Substitutions in an antibody Fv against phosphoribosyl-AMP cyclohydrolase

The target is a eukaryotic phosphoribosyl-AMP cyclohydrolase: MEVLFKPTKASEVPIRHDYDQAVSYFVGAAAAGDDIGIKEDKGFAINPWTAVRFENSKTILNADSATAMGEYYFTTLEGTVAKVEYTFQYKRGADGNLKIVVHHSSLPYSP

The starting Fv has a heavy chain (HC) and a light chain (LC), each numbered sequentially: VH: QVQLQQPGSELVRPGASVKLSCKASGYSIDFLLMHWVKQRPGQGLEWIGNILTIFSGINYNEKFKRKATLTVDTSSNTAYMELSSLTSEDSAVYFCTVGIGEYWGQGTSVTVSS VL: DVVMTQTPLSLPVSLGDQASISCRSSQSLLAKNGINLLHWYLQKPGQSPKLLIYKASERDSGVPDRFSGSGSGTDFTLKISRVEAEDLGVYFCSQLVYKSGTFGGGTKLEIK

Predicted structure:
């Protein structure tokens, strides 16, 4: 299954083309395993979040697709909140369910 | 630090089902690769399967596909494993653990009484 | 399916001895990205397992330097240079990844 996944903390392979490569980002190279693990991925140790809250800005609906933009609010172990911006795109699969095909995250502008 | 809290024991009848819990604290369970592991008395460890909620990923050991069902309740930050059609062979301690085993629950001892 | 075989099954020692535990895998655990997907755990009586060594040779935080891991591919070794009472228990090797998990049968380190 194809996806375009661009997280905020990957430099060697910043754009991932399937769910397995996206899994590697979140769980880390060792936990992802052979053929999935991308060496730069530190997984949970880099992203020590205790909670996540979504605030969706807008979703544009089409017959077989949806595109959404909004913000995640991640609570760190120290209780601070990190804001990350997202773009998601969903496409209807053969089974009739919507599946994510774009997951792009970016950091807010920082002067 | 991640902490994983499991109930100490469950006593169940043959043929019944039991739903075991693993409550995570310190981190959002949505981002944890949560594994479940079985250990029969005096024996080694068997991997049952795992769940990674952010991508709706669930993987099972083939041996346990018809025995175990893995779920997560995000609102309570709790992972669950339901064991069905219990027999004496299901009597064991069941652990939850994350990632490559960086953190482990204390284990739930399930006893299937005849 | 990956099968892991640990030897010995039981390892009686005196305190201060060196101990060596072998783990052999039916398939190579050296991933294409260069990581050995083999980890070691200690389970003390009545406790859950605790991570000691990950990626074959990396000590987890707080693990004493008397523990060392070595090997690559299919053959791995855990060594304890000077066994202490707190080291007693059952040692397991494992591959624990997103798509699967396998544990060795365990090695009981005990006082002779």
């Amino acid at each position: 299954m194809e996806v375009l996944f661009k997280p905020t903390k990957a430099s060697e392979v910043p754009i991932r083309h399937d769910y397995d490569q996206a899994v590697s980002y979140f769980v880390g190279a060792a936990a992802a395993g052979d053929d999935i693990g991308i060496k730069e991925d530190k997984g949970f140790a880099i992203n020590p979040w205790t909670a996540v809250r979504f605030e969706n800005s807008k979703t544009i609906l089409n017959a077989d697709s949806a595109t959404a933009m909004g913000e995640y609010y991640f609570t760190t172990l120290e209780g601070t909140v990190a804001k990350v911006e997202y773009t998601f795109q969903y496409k209807r699969g053969a089974d009739g369910n919507l599946k994510i095909v774009v997951h792009h995250s970016s950091l807010p502008y920082s002067p | 630090q991640v902490q994983l809290q499991q109930p100490g024991s469950e006593l169940v009848r043959p043929g019944a089902s039991v739903k075991l819990s693993c409550k995570a604290s310190g981190y959002s369970i949505d981002f944890l690769l949560m594994h479940w592991v079985k250990q029969r008395p005096g024996q080694g460890l068997e991997w049952i399967g795992n769940i990674l909620t952010i991508f709706s990923g669930i993987n099972y050991n083939e041996k346990f596909k018809r025995k175990a069902t893995l779920t997560v309740d995000t609102s309570s930050n709790t992972a669950y494993m339901e064991l069905s059609s219990l027999t004496s062979e299901d009597s064991a301690v069941y652990f939850c653990t994350v990632g490559i085993g960086e953190y482990w629950g204390q284990g739930t001892s399930v006893t299937v009484s005849s | 399916d990956v099968v892991m075989t640990q030897t010995p099954l039981s390892l009686p020692v005196s305190l201060g001895d060196q101990a060596s535990i072998s783990c052999r895998s039916s398939q190579s655990l050296l991933a294409k990205n260069g990581i050995n997907l083999l980890h070691w755990y200690l389970q003390k009586p009545g406790q859950s397992p605790k991570l000691l060594i990950y990626k074959a040779s990396e000590r987890d935080s707080g693990v004493p330097d008397r523990f060392s891991g070595s090997g690559s591919g299919t053959d791995f070794t855990l060594k304890i240079s000077r066994v202490e009472a707190e080291d007693l228990g059952v040692y397991f090797c494992s591959q624990l990844v997103y798509k699967s998990g396998t544990f060795g049968g365990g090695t009981k380190l005990e006082i002779k």

Every structure and binding effect here is computed rather than measured, so read each as a prediction.

The first candidate carries LC V97T, in CDR-L3. Put simply, it is predicted to hold the target about as well as before. LC Val97 rests against target Ala31 and Gly33, while the similarly shaped threonine keeps only Gly33. The site appears to tolerate a hydroxyl without rewarding it. The starting design remains the incumbent, the best design so far.

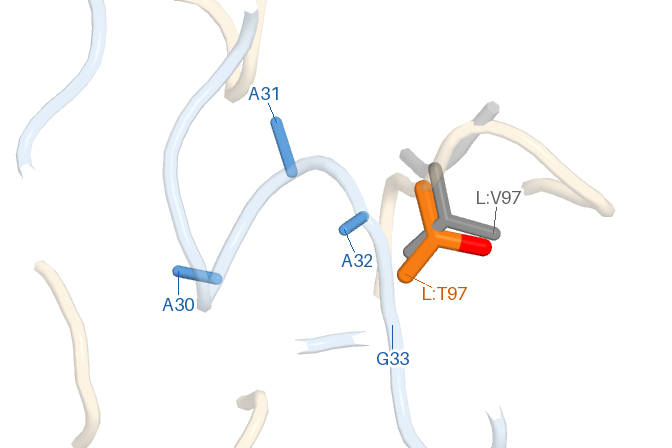
LC V97T beside target Ala30, Ala31, Ala32 and Gly33, with the old side chain gray, the new one orange and the target residues blue. Throughout, dashed lines are the polar contacts of just the one model drawn; some don't hold up in repeat predictions, and the text doesn't count them.

LC Y98G likely makes the Fv a looser binder than the incumbent, according to the prediction. The backbone hydrogen bond to target Ala31 survives, but the ring's contacts with target Val23, Ala32 and Ile36 disappear. New HC contacts elsewhere apparently cannot replace that nonpolar cover, and LC Tyr98 stays.

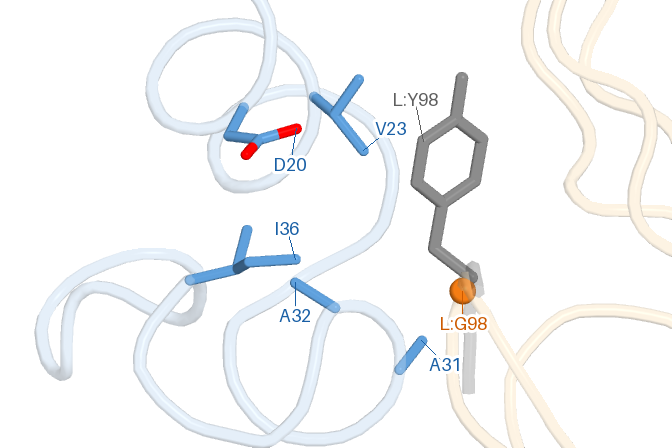
LC Y98G with target Val23, Ala31, Ala32 and Ile36.

What HC Y27D produces, in CDR-H1, is weaker predicted binding. The tyrosine lies against target Phe44 and Pro48, whereas aspartate only grazes target Ala45. A short, charged side chain is probably a poor partner for these nonpolar rings, and the substitution is dropped.

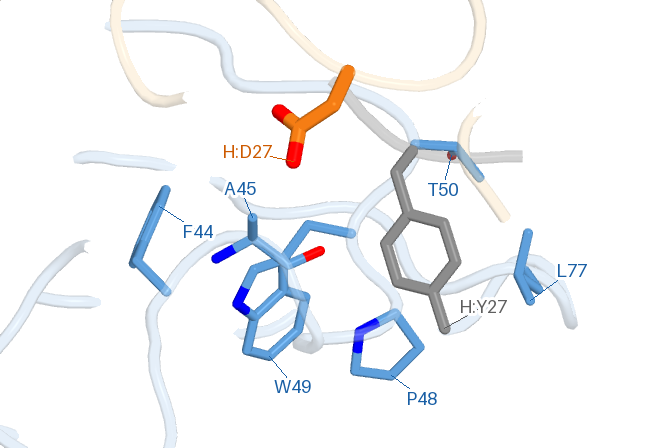
HC Y27D with target Phe44, Ala45 and Pro48.

The next candidate pairs HC I29L with HC F55Y, and is predicted to stick to the target more tightly. HC position 29 has no steady target contact in either form. In CDR-H2, HC Tyr55 keeps the phenylalanine's contacts with target Tyr19, Ala22 and Phe26, trades target Val23 for target Ile100, and adds a hydrogen bond to target His103. That bond is a plausible source of the gain, though this candidate cannot separate the two substitutions. Both are carried forward.

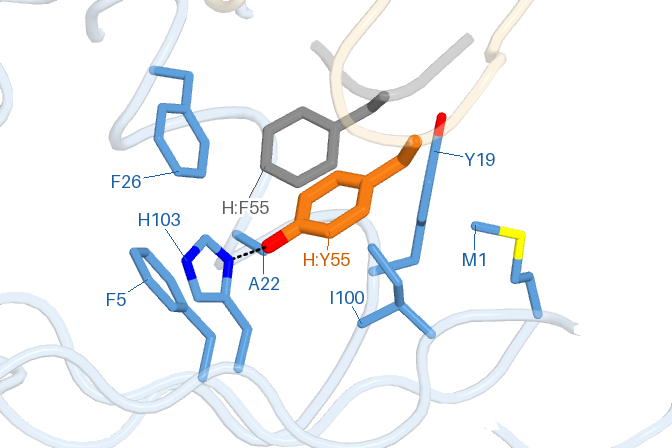
HC F55Y with target Tyr19, Ala22, Phe26, Ile100 and His103.

LC K99R, in CDR-L3, is expected to make the Fv a tighter binder than the incumbent. The lysine, which forms a salt bridge with target Asp20 in the starting design, hardly reaches it in the incumbent. Arginine restores the bridge and leans on target Ile36, perhaps helped by its longer reach and broader charged group. This candidate becomes the incumbent.

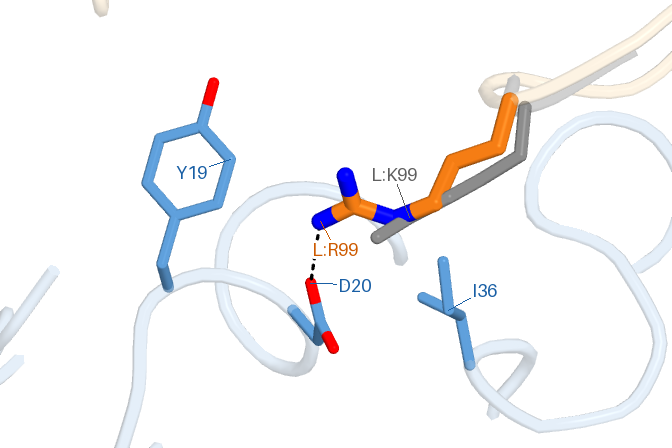
LC K99R with target Tyr19, Asp20 and Ile36.

What HC L32A, HC I100Y and LC D60A together produce is tighter modeled binding. HC Leu32 contacts target Phe44 and Ala45, while alanine merely brushes the latter. In CDR-H3, HC position 100 leaves target Ala30 and Ala31 and sets its new ring against target Ile46. LC position 60 makes no steady contact before or after.

Elsewhere, HC Asp30 reaches target Val52, and the LC gives up contacts with target Ala29, Ala32 and Gly37. The interface seems to rebalance toward the HC, but no single substitution can take the credit. All three are kept.

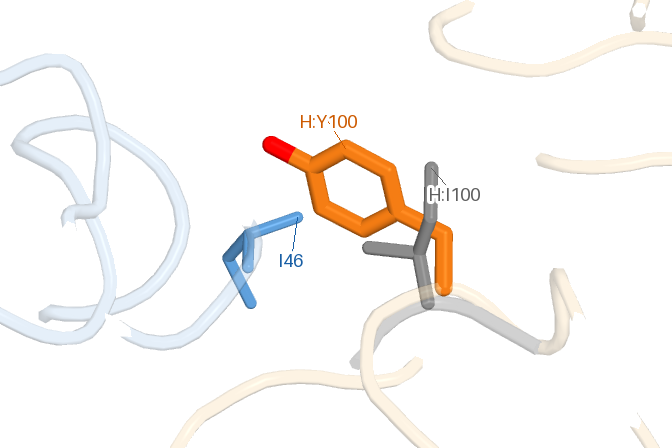
HC I100Y beside target Ile46, with the old binder laid onto the new pose.

HC Y55F returns this position to its starting residue. Put simply, the Fv is predicted to stick less tightly. The ring still meets target Tyr19, Ala22, Phe26 and Ile100, but the hydrogen bond to target His103 is gone. Because only a hydroxyl is removed, this is good evidence that the bond contributes. HC Tyr55 stays.

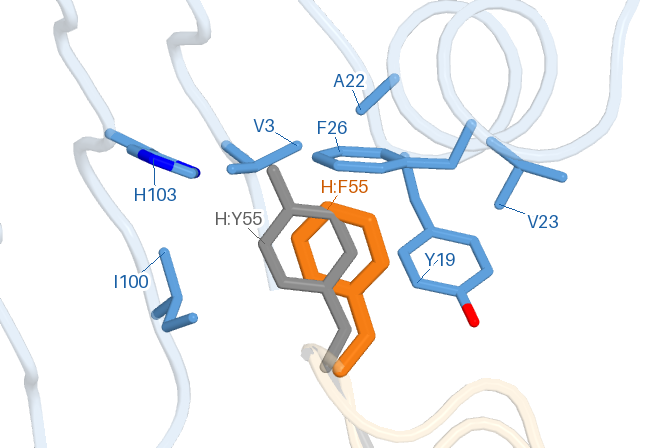
HC Y55F with target Tyr19, Ala22, Phe26, Ile100 and His103.

Relative to the incumbent, HC A32W is expected to give a far looser binder. Tryptophan presses against target Ala45, which alanine only skims, and HC Tyr27 gains a hydrogen bond to the backbone of target Phe44. However, HC Phe31 loses target Tyr72 and HC Ile54 loses target His103. The bulky ring may unseat its neighbors, so added contacts need not mean a better fit. The incumbent stands.

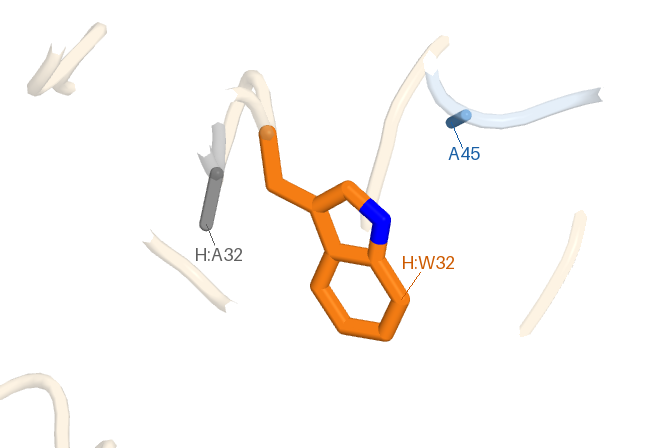
HC A32W beside target Ala45.

What HC G26Q and HC Y55D jointly produce is much weaker predicted binding. Glutamine settles against target Thr50, which glycine scarcely reaches. Aspartate touches and hydrogen-bonds to target Tyr19, but abandons target Ala22, Phe26, Ile100 and His103. Exchanging a ring for a charge in this largely nonpolar site is the likelier cause, although the glutamine is not tested alone. Neither is kept.

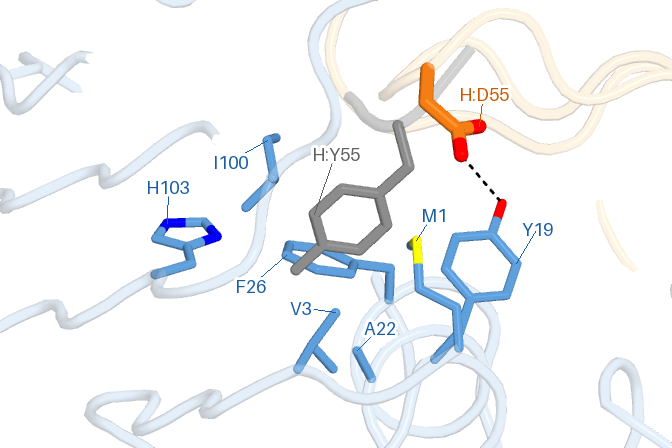
HC Y55D with target Tyr19, Ala22, Phe26, Ile100 and His103.

In plain terms, HC G57L is predicted to make the Fv grip the target more tightly. Glycine at this CDR-H2 position offers target Tyr19 almost nothing, while leucine lays a nonpolar side chain against it. Covering the ring apparently outweighs the loss of a hydrogen bond from LC Tyr98 to the same target residue. HC Leu57 joins the incumbent.

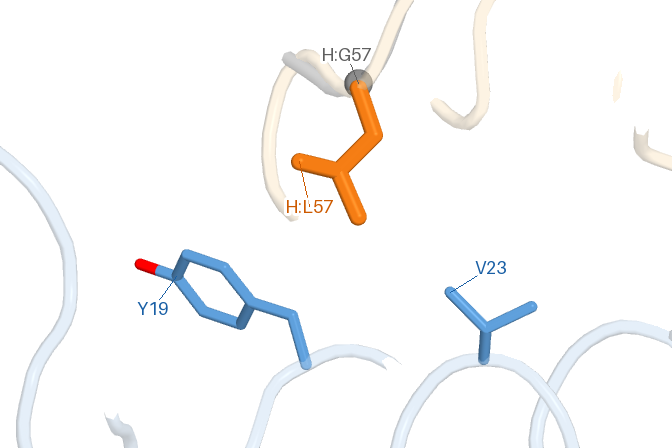
HC G57L with target Tyr19 and Val23.

HC A32K likely leaves the Fv a far looser binder in the modeled complex. Where alanine lightly touches target Ala45, lysine hydrogen-bonds to the backbone of target Trp49. Meanwhile HC Tyr27, Ser28 and Asp30 lose their respective contacts with target Pro48, Val52 and Phe54. As with tryptophan, a large side chain here seems to disturb how CDR-H1 sits, and alanine is retained.

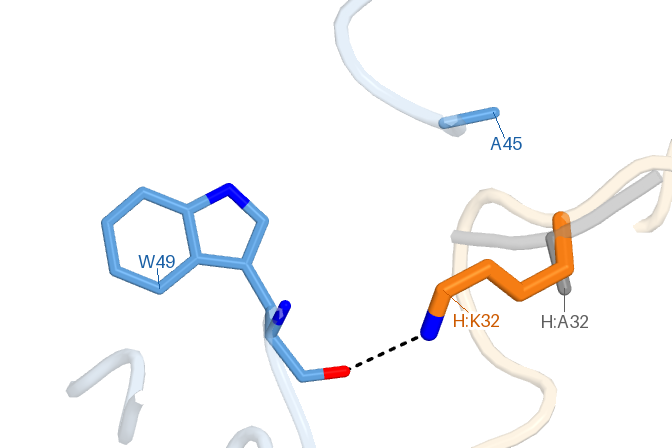
HC A32K with target Ala45 and Trp49.

What HC Y100F produces is essentially unaltered computed binding. Either ring lies against target Ile46, which suggests that the hydroxyl adds little here, in contrast to the one on HC Tyr55. The incumbent keeps its tyrosine.

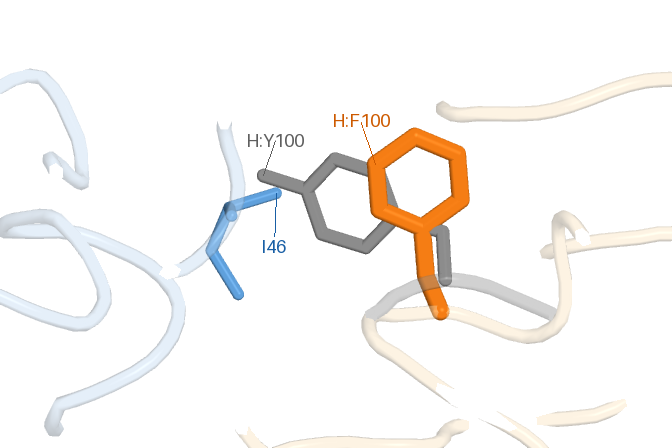
HC Y100F beside target Ile46.

Another candidate combines HC F31L, HC L52E and HC Y55L, and is predicted to hold the target far less tightly. HC Leu31 keeps most of the phenylalanine's partners but exchanges target Tyr72 for Ala45. HC Leu52 covers target Val23, Phe26 and Val27, whereas glutamate only grazes the last of these. HC Leu55 retains just target Tyr19, and the whole pose shifts. Removing two rings and placing a charge by a nonpolar helix face could each hurt, but their shares cannot be separated. All three are discarded.

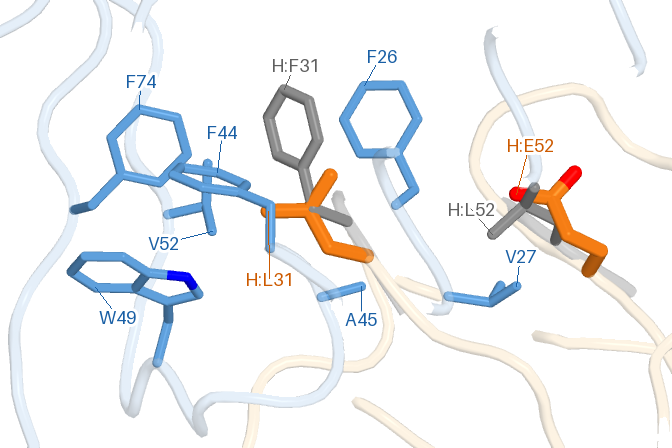
HC F31L and HC L52E with target Phe26, Val27, Phe44, Val52 and Phe74.

Compared with the incumbent, HC S28M is expected to yield a much looser binder. HC Ser28 sits against target Ala51 and Val52 and forms a backbone-to-backbone hydrogen bond with target Trp49. Methionine adds contacts with target Trp49 and Phe74 but loses that bond, while HC Asp30 and Leu33 part from target Phe54 and Ile46, respectively. The longer side chain may push the two backbones out of alignment. Serine stays.

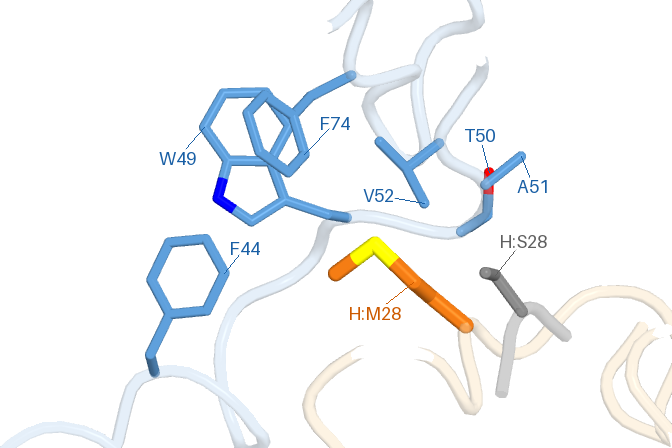
HC S28M with target Trp49, Ala51, Val52 and Phe74.

What HC L57Q produces is far weaker predicted binding. Glutamine still contacts target Tyr19, though its polar amide presumably suits the ring less well than leucine does. On the other chain, LC Arg99 loses its salt bridge, which in the incumbent is with target Asp35. These changes do not fully explain so large a drop. Leucine is retained.

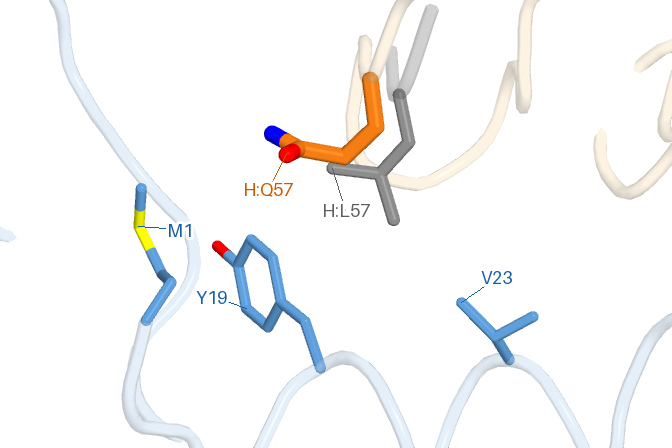
HC L57Q with target Met1, Tyr19 and Val23.

HC I54L and LC N33M, put simply, are predicted to make the Fv stick less tightly. Leucine keeps the isoleucine's contact with target Phe26 but loses target His103. In CDR-L1, methionine lies against target Ala29 and Ala30, which asparagine only brushes, and reaches target Lys39. HC contacts with target Phe54 and Ile46 also lapse. The HC losses may outweigh the LC gains, but neither substitution is isolated, and neither is kept.

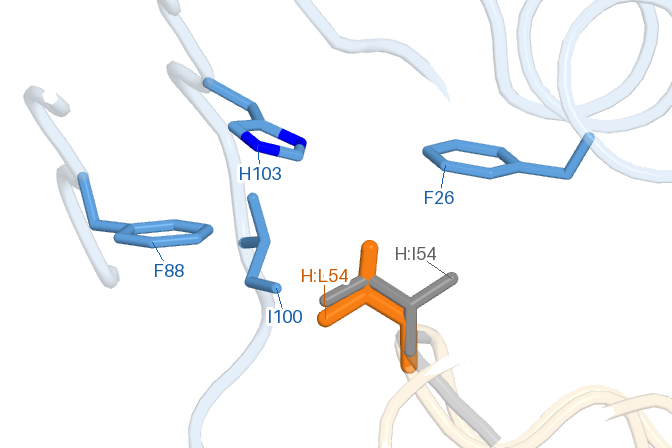
HC I54L with target Phe26, Phe88, Ile100 and His103.

The best design overall carries HC I29L, L32A, F55Y, G57L and I100Y with LC D60A and K99R. It is predicted to bind far better than the starting Fv, and its interface is modeled with confidence.

Its sequence is: VH: QVQLQQPGSELVRPGASVKLSCKASGYSLDFALMHWVKQRPGQGLEWIGNILTIYSLINYNEKFKRKATLTVDTSSNTAYMELSSLTSEDSAVYFCTVGYGEYWGQGTSVTVSS VL: DVVMTQTPLSLPVSLGDQASISCRSSQSLLAKNGINLLHWYLQKPGQSPKLLIYKASERASGVPDRFSGSGSGTDFTLKISRVEAEDLGVYFCSQLVYRSGTFGGGTKLEIK

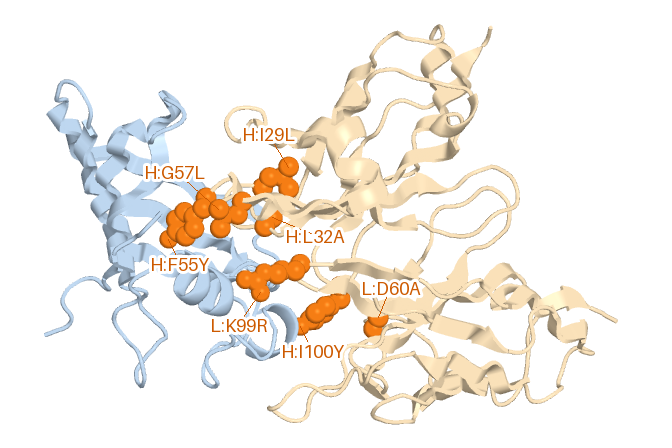
The whole final complex, with the target pale blue, the binder pale orange and the side chains that differ from the start as orange spheres.

Against this target, the predictions favor a largely nonpolar interface led by the HC. In CDR-H2, they favor HC Leu52 and Ile54 around target Phe26, a nonpolar HC Leu57 on target Tyr19, and HC Tyr55, whose ring covers the helix while its hydroxyl reaches target His103. In CDR-H1, they favor the aromatic HC Tyr27 on target Pro48 and small residues at HC 28 and 32, which appear to let the loop pair with the backbone of target Trp49 and seat HC Phe31 among the target's aromatic rings. Support for HC 31, 52 and 54 is less direct, since they change only in combinations. HC 100 accepts tyrosine or phenylalanine against target Ile46.

On the LC, the predictions favor the ring of Tyr98 against the target helix and Arg99 near the target's aspartates, while position 97 accepts valine or threonine. They argue against bulk at HC 28 or 32, against stripping away interface rings, and against acidic or polar replacements on the nonpolar patches, even when the new side chain makes a contact of its own.